Client: A tyrosine sits in a loop between a helix and a strand of my target, an archaeal protein adenylyltransferase. What would a nanobody need to bind around it?

The target: MNKRKIAEKFSKSLDYPGIERVILFGSVARREDKEDSDIDLLIISANKIEAKNEVMRKVTDVLLETGIYVSAKVISPDEFERLQNTHFISQVKKEGVPIG

The starting nanobody: QVQLVESGGGLVQAGGSLRLSCAASGRTSSIELVGWFRQAQGKEREFVATIRWSDGSTYYTNSVKGRFTISRDDATNTVYLQMNSLKPEDTAIYYCAAASPDYDFGFMSHGFFGYWGQGTQVTVSS

Here is the predicted structure of the unmutated complex.
């Protein structure tokens, strides 16, 4: 199964309704991923603690089931706006693919 | 907070063995996963092995399966990586990392593995 589809399945599996956006970025988004590449996600939620708990559970499940690491970062909408001029967020805005 | 200190790296001949240790201290009761990652010169950091604290479930990347064993000692909050049948391609800096839902996002690498050791060099000569 390709990593783009794994990322989409991961995003759909998140049960916490406070997750507002899931953005795929990095080598998978650029279609440059290798067998050993991580899946990079940026997840936006105003309720970071609850979102982090749900995401952590799903990252663990995928890692133990498949060996693929979903490198998920959870930030608030306010953090997303405040950090928008950083190299990291600029790259996410350029290459990111909304998947949830 | 959680602090992680690796030890046990060094120089070893191909076919040899090393055991890496990762001692965890601080608020260790919230740790969900402990893992080993490695980074070879000129390459991205890659996953090696992980153990789930709650039930001892393990997973290994294919290139180390059968050769490396991750284990833990609950009494000392220490995780080990036993590396057997070492190959030159195993040469890398090895990092211990811990994943916890208590980790507050403060920097933008490796997701929920938010606590990292300083790294220990493993060099396998041919």
């Amino acid at each position: 199964m390709n990593k783009r589809k794994i990322a989409e399945k991961f995003s759909k599996s998140l049960d916490y309704p406070g997750i507002e956006r899931v953005i795929l970025f990095g080598s998978v988004a650029r279609r440059e991923d290798k067998e050993d590449s991580d899946i990079d996600l940026l997840i936006i939620s105003a309720n970071k603690i609850e979102a982090k708990n749900e995401v952590m559970r799903k990252v663990t499940d995928v890692l133990l089931e498949t060996g693929i690491y979903v490198s998920a970062k959870v930030i608030s909408p306010d953090e997303f706006e405040r950090l928008q001029n950083t190299h990291f967020i600029s790259q996410v805005k350029k290459e990111g693919v909304p998947i949830g | 907070q959680v602090q992680l200190v690796e030890s046990g790296g060094g120089l070893v001949q191909a076919g040899g063995s090393l055991r890496l240790s990762c001692a965890a201290s601080g608020r260790t009761s919230s740790i969900e996963l402990v893992g080993w990652f490695r980074q070879a010169q000129g390459k991205e950091r890659e996953f090696v092995a992980t153990i789930r604290w709650s039930d001892g479930s393990t997973y290994y990347t294919n290139s180390v399966k059968g050769r490396f064993t991750i284990s833990r000692d609950d009494a000392t909050n220490t995780v080990y990586l036993q590396m057997n049948s070492l190959k030159p391609e195993d040469t890398a800096i090895y990092y211990c990392a811990a994943a916890s839902p208590d980790y507050d996002f403060g920097f933008m690498s490796h997701g929920f593995f938010g606590y990292w050791g300083q790294g220990t060099q493993v060099t396998v000569s041919s």

Consultant: We can compare mutants with the best design so far, the reference. All structures and binding effects here are computed, and none has been checked by experiment. Numbering runs sequentially along each chain, without an antibody scheme.

Client: What does the swap F112I do in the nanobody's CDR3?

Consultant: Phe112 has no contacts I can trust, since the starting design lacks a reliable pose. The mutant scores above it and becomes the reference. Ile112 lies against the target's Met56, Val59 and Tyr69, with a backbone hydrogen bond to Tyr69. A compact, branched side chain probably fits this hydrophobic patch better than a ring.

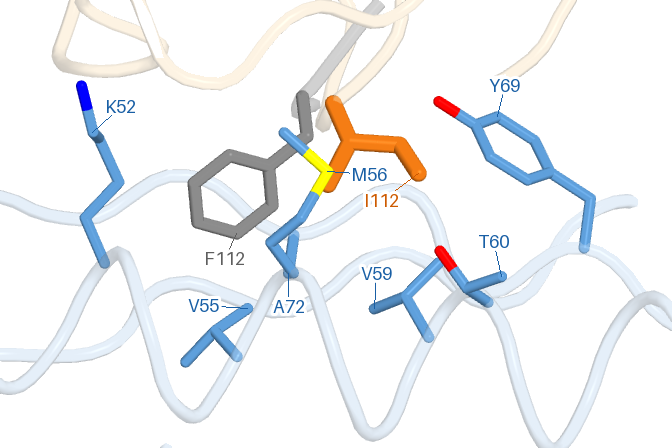
F112I near target Met56, Val59 and Tyr69, with the old side chain gray, the new one orange and target residues blue. The close-ups each come from a single predicted structure, whose polar contacts are dashed; some don't hold up in repeat predictions, and the text doesn't count them.

Client: And I112K, at the same position?

Consultant: That replaces the isoleucine on target Met56, Val59 and Tyr69. Predicted affinity is far lower, and no dependable pose remains. Lysine would likely bring an uncompensated charge into a greasy patch.

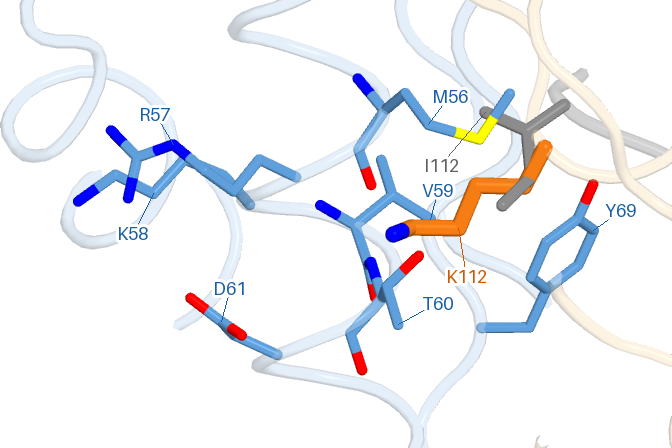
I112K laid onto the reference pose, near target Met56, Val59 and Tyr69.

Client: How about F107W, also in CDR3?

Consultant: Phe107 rests on the target's Leu83, Phe88 and Ile89. The prediction is essentially level, so phenylalanine stays. Tryptophan keeps Leu83 and Phe88 but loses Ile89, and binder Leu33, Phe47 and Tyr59 each lose a contact. The patch seems to accept either ring, with no reward for extra size.

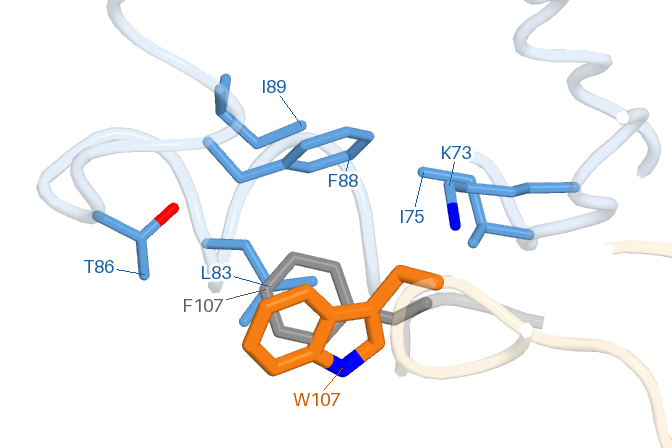
F107W beside target Leu83, Phe88 and Ile89.

Client: What about H110E?

Consultant: His110 makes a backbone hydrogen bond to target Tyr69. This mutant comes out behind in the prediction. Glutamate keeps that bond, so the contacts don't explain the difference.

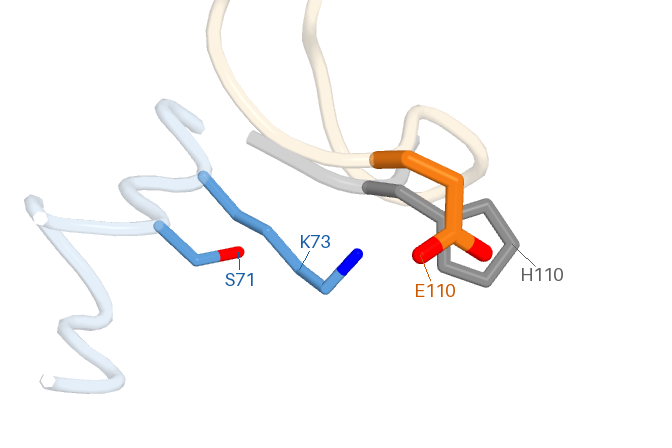
H110E with target Ser71 and Lys73.

Client: Next door, what happens with G111V?

Consultant: Gly111 grazes the target's Tyr69, Ser71 and Ala72. Valine brings a predicted loss and an uncertain pose. The loop may need to pass closer to the target strand than a branched side chain allows.

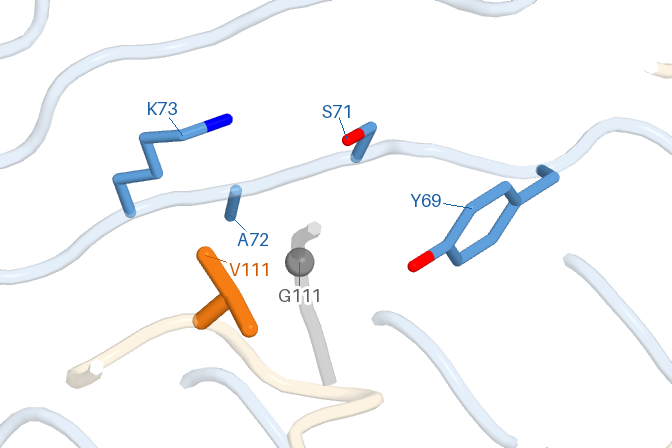
G111V beside target Tyr69, Ser71, Ala72 and Lys73.

Client: And S100I, earlier in CDR3?

Consultant: Ser100 only brushes target Met56. The mutant scores below the reference and has no convincing pose. Isoleucine may crowd the loop; a nearby methionine doesn't guarantee room for another hydrophobic group.

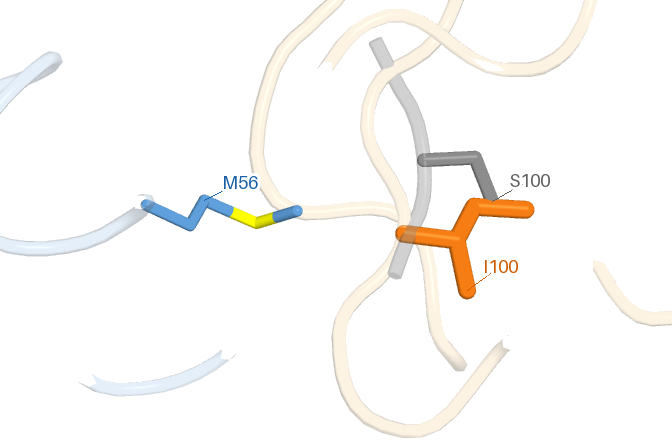
S100I next to target Met56.

Client: How does G106W fare?

Consultant: Gly106 lightly touches the target's Lys73, Val74 and Ile75. With tryptophan, predicted affinity is lower. Yet the ring settles on target Ile75 and Leu83, while binder His110 gains a hydrogen bond to Asp38 and packing on Tyr69. Those additions don't account for the result; perhaps the loop depends on glycine's flexibility.

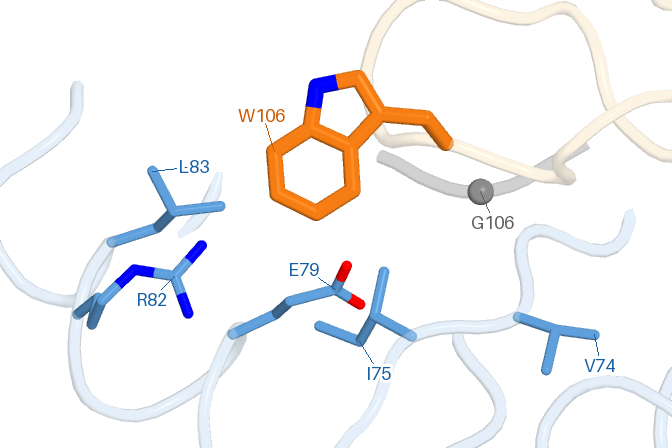
G106W near target Val74, Ile75 and Leu83.

Client: What does F113G do?

Consultant: Phe113 sits against target Leu63 and Tyr69, and its backbone hydrogen-bonds to Tyr69. The predicted loss is large, and the pose becomes unreliable. Removing the ring presumably leaves both hydrophobic side chains less covered and loosens the loop.

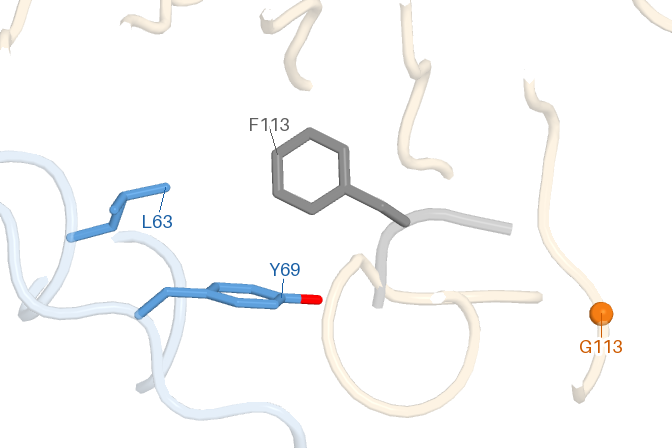
F113G laid onto the reference pose, beside target Leu63 and Tyr69.

Client: What about Y103P?

Consultant: Tyr103 has just a glancing contact with target Lys52. The mutant falls behind in the prediction. Proline makes no consistent contact, and binder Phe105 loses its packing on target Val55 and Val74. Proline's constrained backbone may reshape this stretch of CDR3.

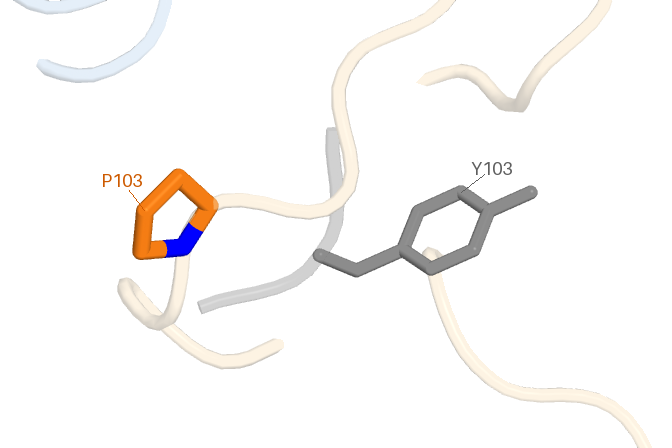
Y103P, with no target residue close enough to draw.

Client: Over in CDR1, what about L33D?

Consultant: Leu33 leans on Thr60 and Leu64 in a target helix. Aspartate scores far below the reference, with no trustworthy pose. A short, charged side chain probably cannot replace leucine on this largely nonpolar surface.

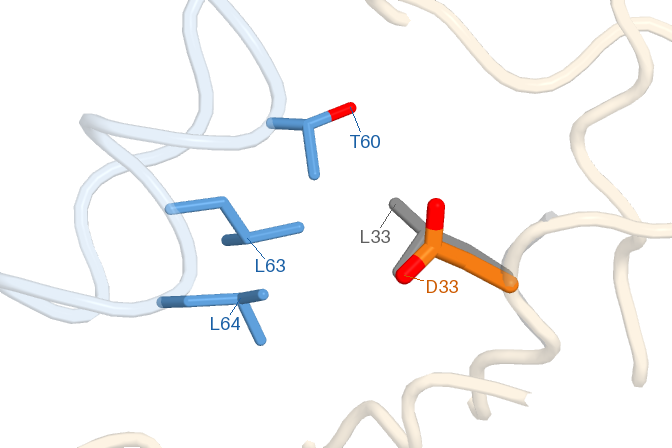
L33D laid onto the reference pose, near target Thr60, Leu63 and Leu64.

Client: Back in CDR3, how does Y103F compare?

Consultant: It removes the hydroxyl from the tyrosine that skims target Lys52. Predicted affinity is about unchanged, and tyrosine stays. Phenylalanine has no lasting target contact. The hydroxyl looks dispensable, which fits the idea that proline's trouble lies in loop shape.

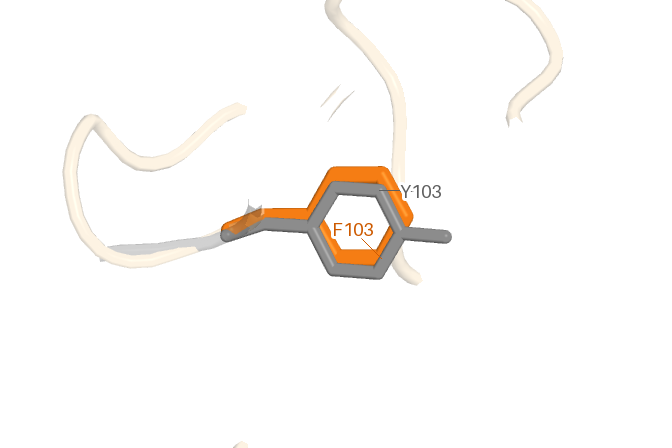
Y103F, with no target residue within drawing range.

Client: And S109Q?

Consultant: Ser109 forms a backbone hydrogen bond with target Lys73. The swap gives a predicted loss. Glutamine only grazes Lys73, without that bond, and binder Phe105 slips off target Val55. The longer side chain may push the loop out of position.

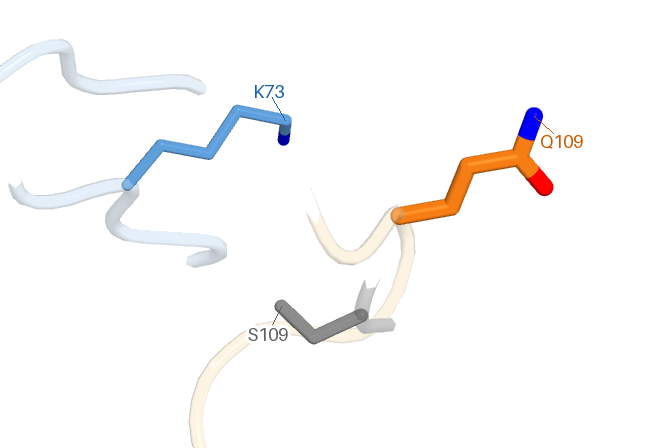
S109Q near target Lys73, with the old binder laid onto the new pose.

Client: What happens with L33R?

Consultant: This again replaces the leucine on target Thr60 and Leu64. It comes out far behind in the prediction, with no credible pose. Both charges fare badly here, suggesting that the position needs nonpolar packing.

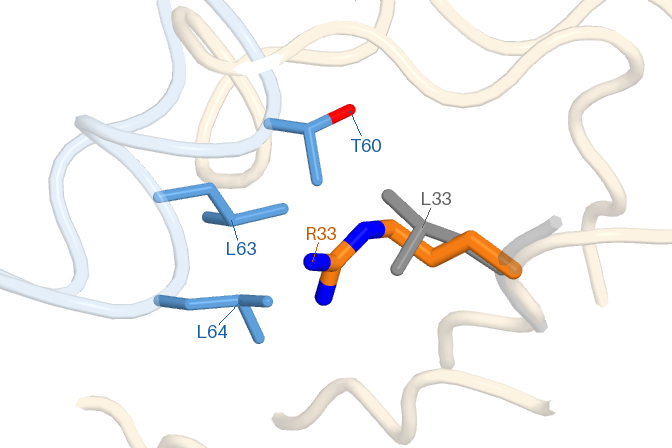
L33R laid onto the reference pose, near target Thr60, Leu63 and Leu64.

Client: How about G106E?

Consultant: That is the glycine skirting target Lys73, Val74 and Ile75. Glutamate scores below the reference and leaves the pose in doubt. With two very different replacements behind, glycine's small size or backbone freedom is the likely requirement.

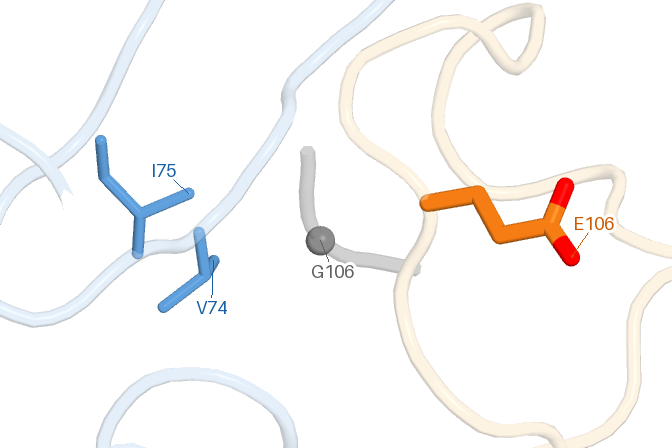
G106E laid onto the reference pose, beside target Val74 and Ile75.

Client: And I112E?

Consultant: Ile112 covers target Met56, Val59 and Tyr69. Predicted affinity is lower with glutamate, and the pose cannot be trusted. Taken with lysine, this suggests the patch disfavors charge of either sign.

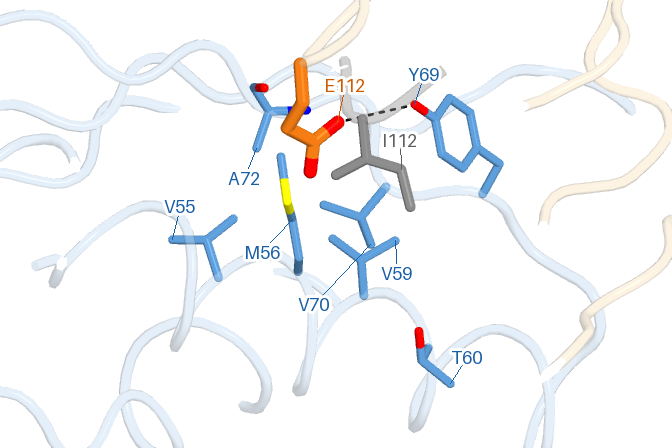
I112E near target Met56, Val59 and Tyr69.

Client: What does F105Y do in CDR3?

Consultant: Phe105 nestles against the target's Lys52, Val55, Met56 and Val74, sharing a backbone-to-backbone hydrogen bond with Val74. The predicted gain is large, and this mutant becomes the reference. Tyr105 itself merely brushes Lys52, but the pose shifts. Binder Glu32 now packs against target Met56, while binder Arg52 hydrogen-bonds to target Thr60 and binder Tyr59 rests on it. Binder Phe47, Thr50 and Arg52 give up contacts with target Gly67, Leu63 and Leu64, respectively. The hydroxyl may disfavor the ring's old hydrophobic seat, and the gain plausibly comes from the resulting rearrangement.

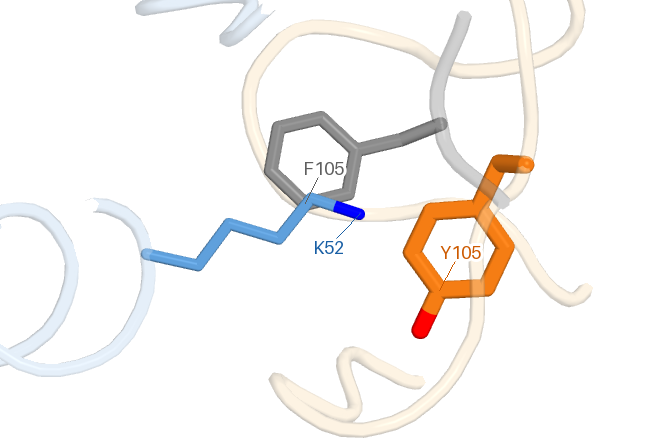
F105Y near target Lys52, with the old binder laid onto the new pose.

Client: Which design is best overall?

Consultant: The one carrying F112I and F105Y. It scores far above the start, though its modeled interface is only moderately confident.

Its sequence: QVQLVESGGGLVQAGGSLRLSCAASGRTSSIELVGWFRQAQGKEREFVATIRWSDGSTYYTNSVKGRFTISRDDATNTVYLQMNSLKPEDTAIYYCAAASPDYDYGFMSHGIFGYWGQGTQVTVSS

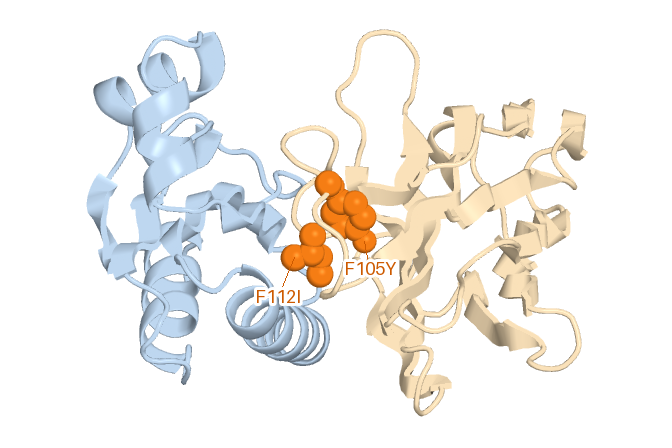
The final complex, with the target pale blue, the binder pale orange and side chains that differ from the start as orange spheres.

Client: So what does this target want from a binder?

Consultant: The predictions favor hydrophobic cover in three places. On the target's helix face, binder Ile112 meets Met56 and Val59, Leu33 meets Met56 and Thr60, and Tyr59 spans Thr60, Leu63 and Leu64. Target Tyr69 is met by aromatic rings from binder Phe113 and the framework's Phe37 and Phe47. The patch of target Ile75, Leu83, Phe88 and Ile89 takes a ring at binder position 107, where phenylalanine suffices.

Between these, binder residues 109 to 112 make backbone hydrogen bonds along the target's stretch from Tyr69 to Lys73. Binder Arg52 hydrogen-bonds to target Thr60, and binder Asp104 forms a salt bridge with target Lys48, though neither is probed by a swap.

Within CDR3, the predictions favor small residues at 100 and 109, glycine at 106 and 111, histidine over glutamate at 110, and tyrosine at 105, apparently for the pose it allows. They disfavor charge at binder positions 33 and 112, proline at 103, removing the ring at 113, and adding bulk simply to make more contacts.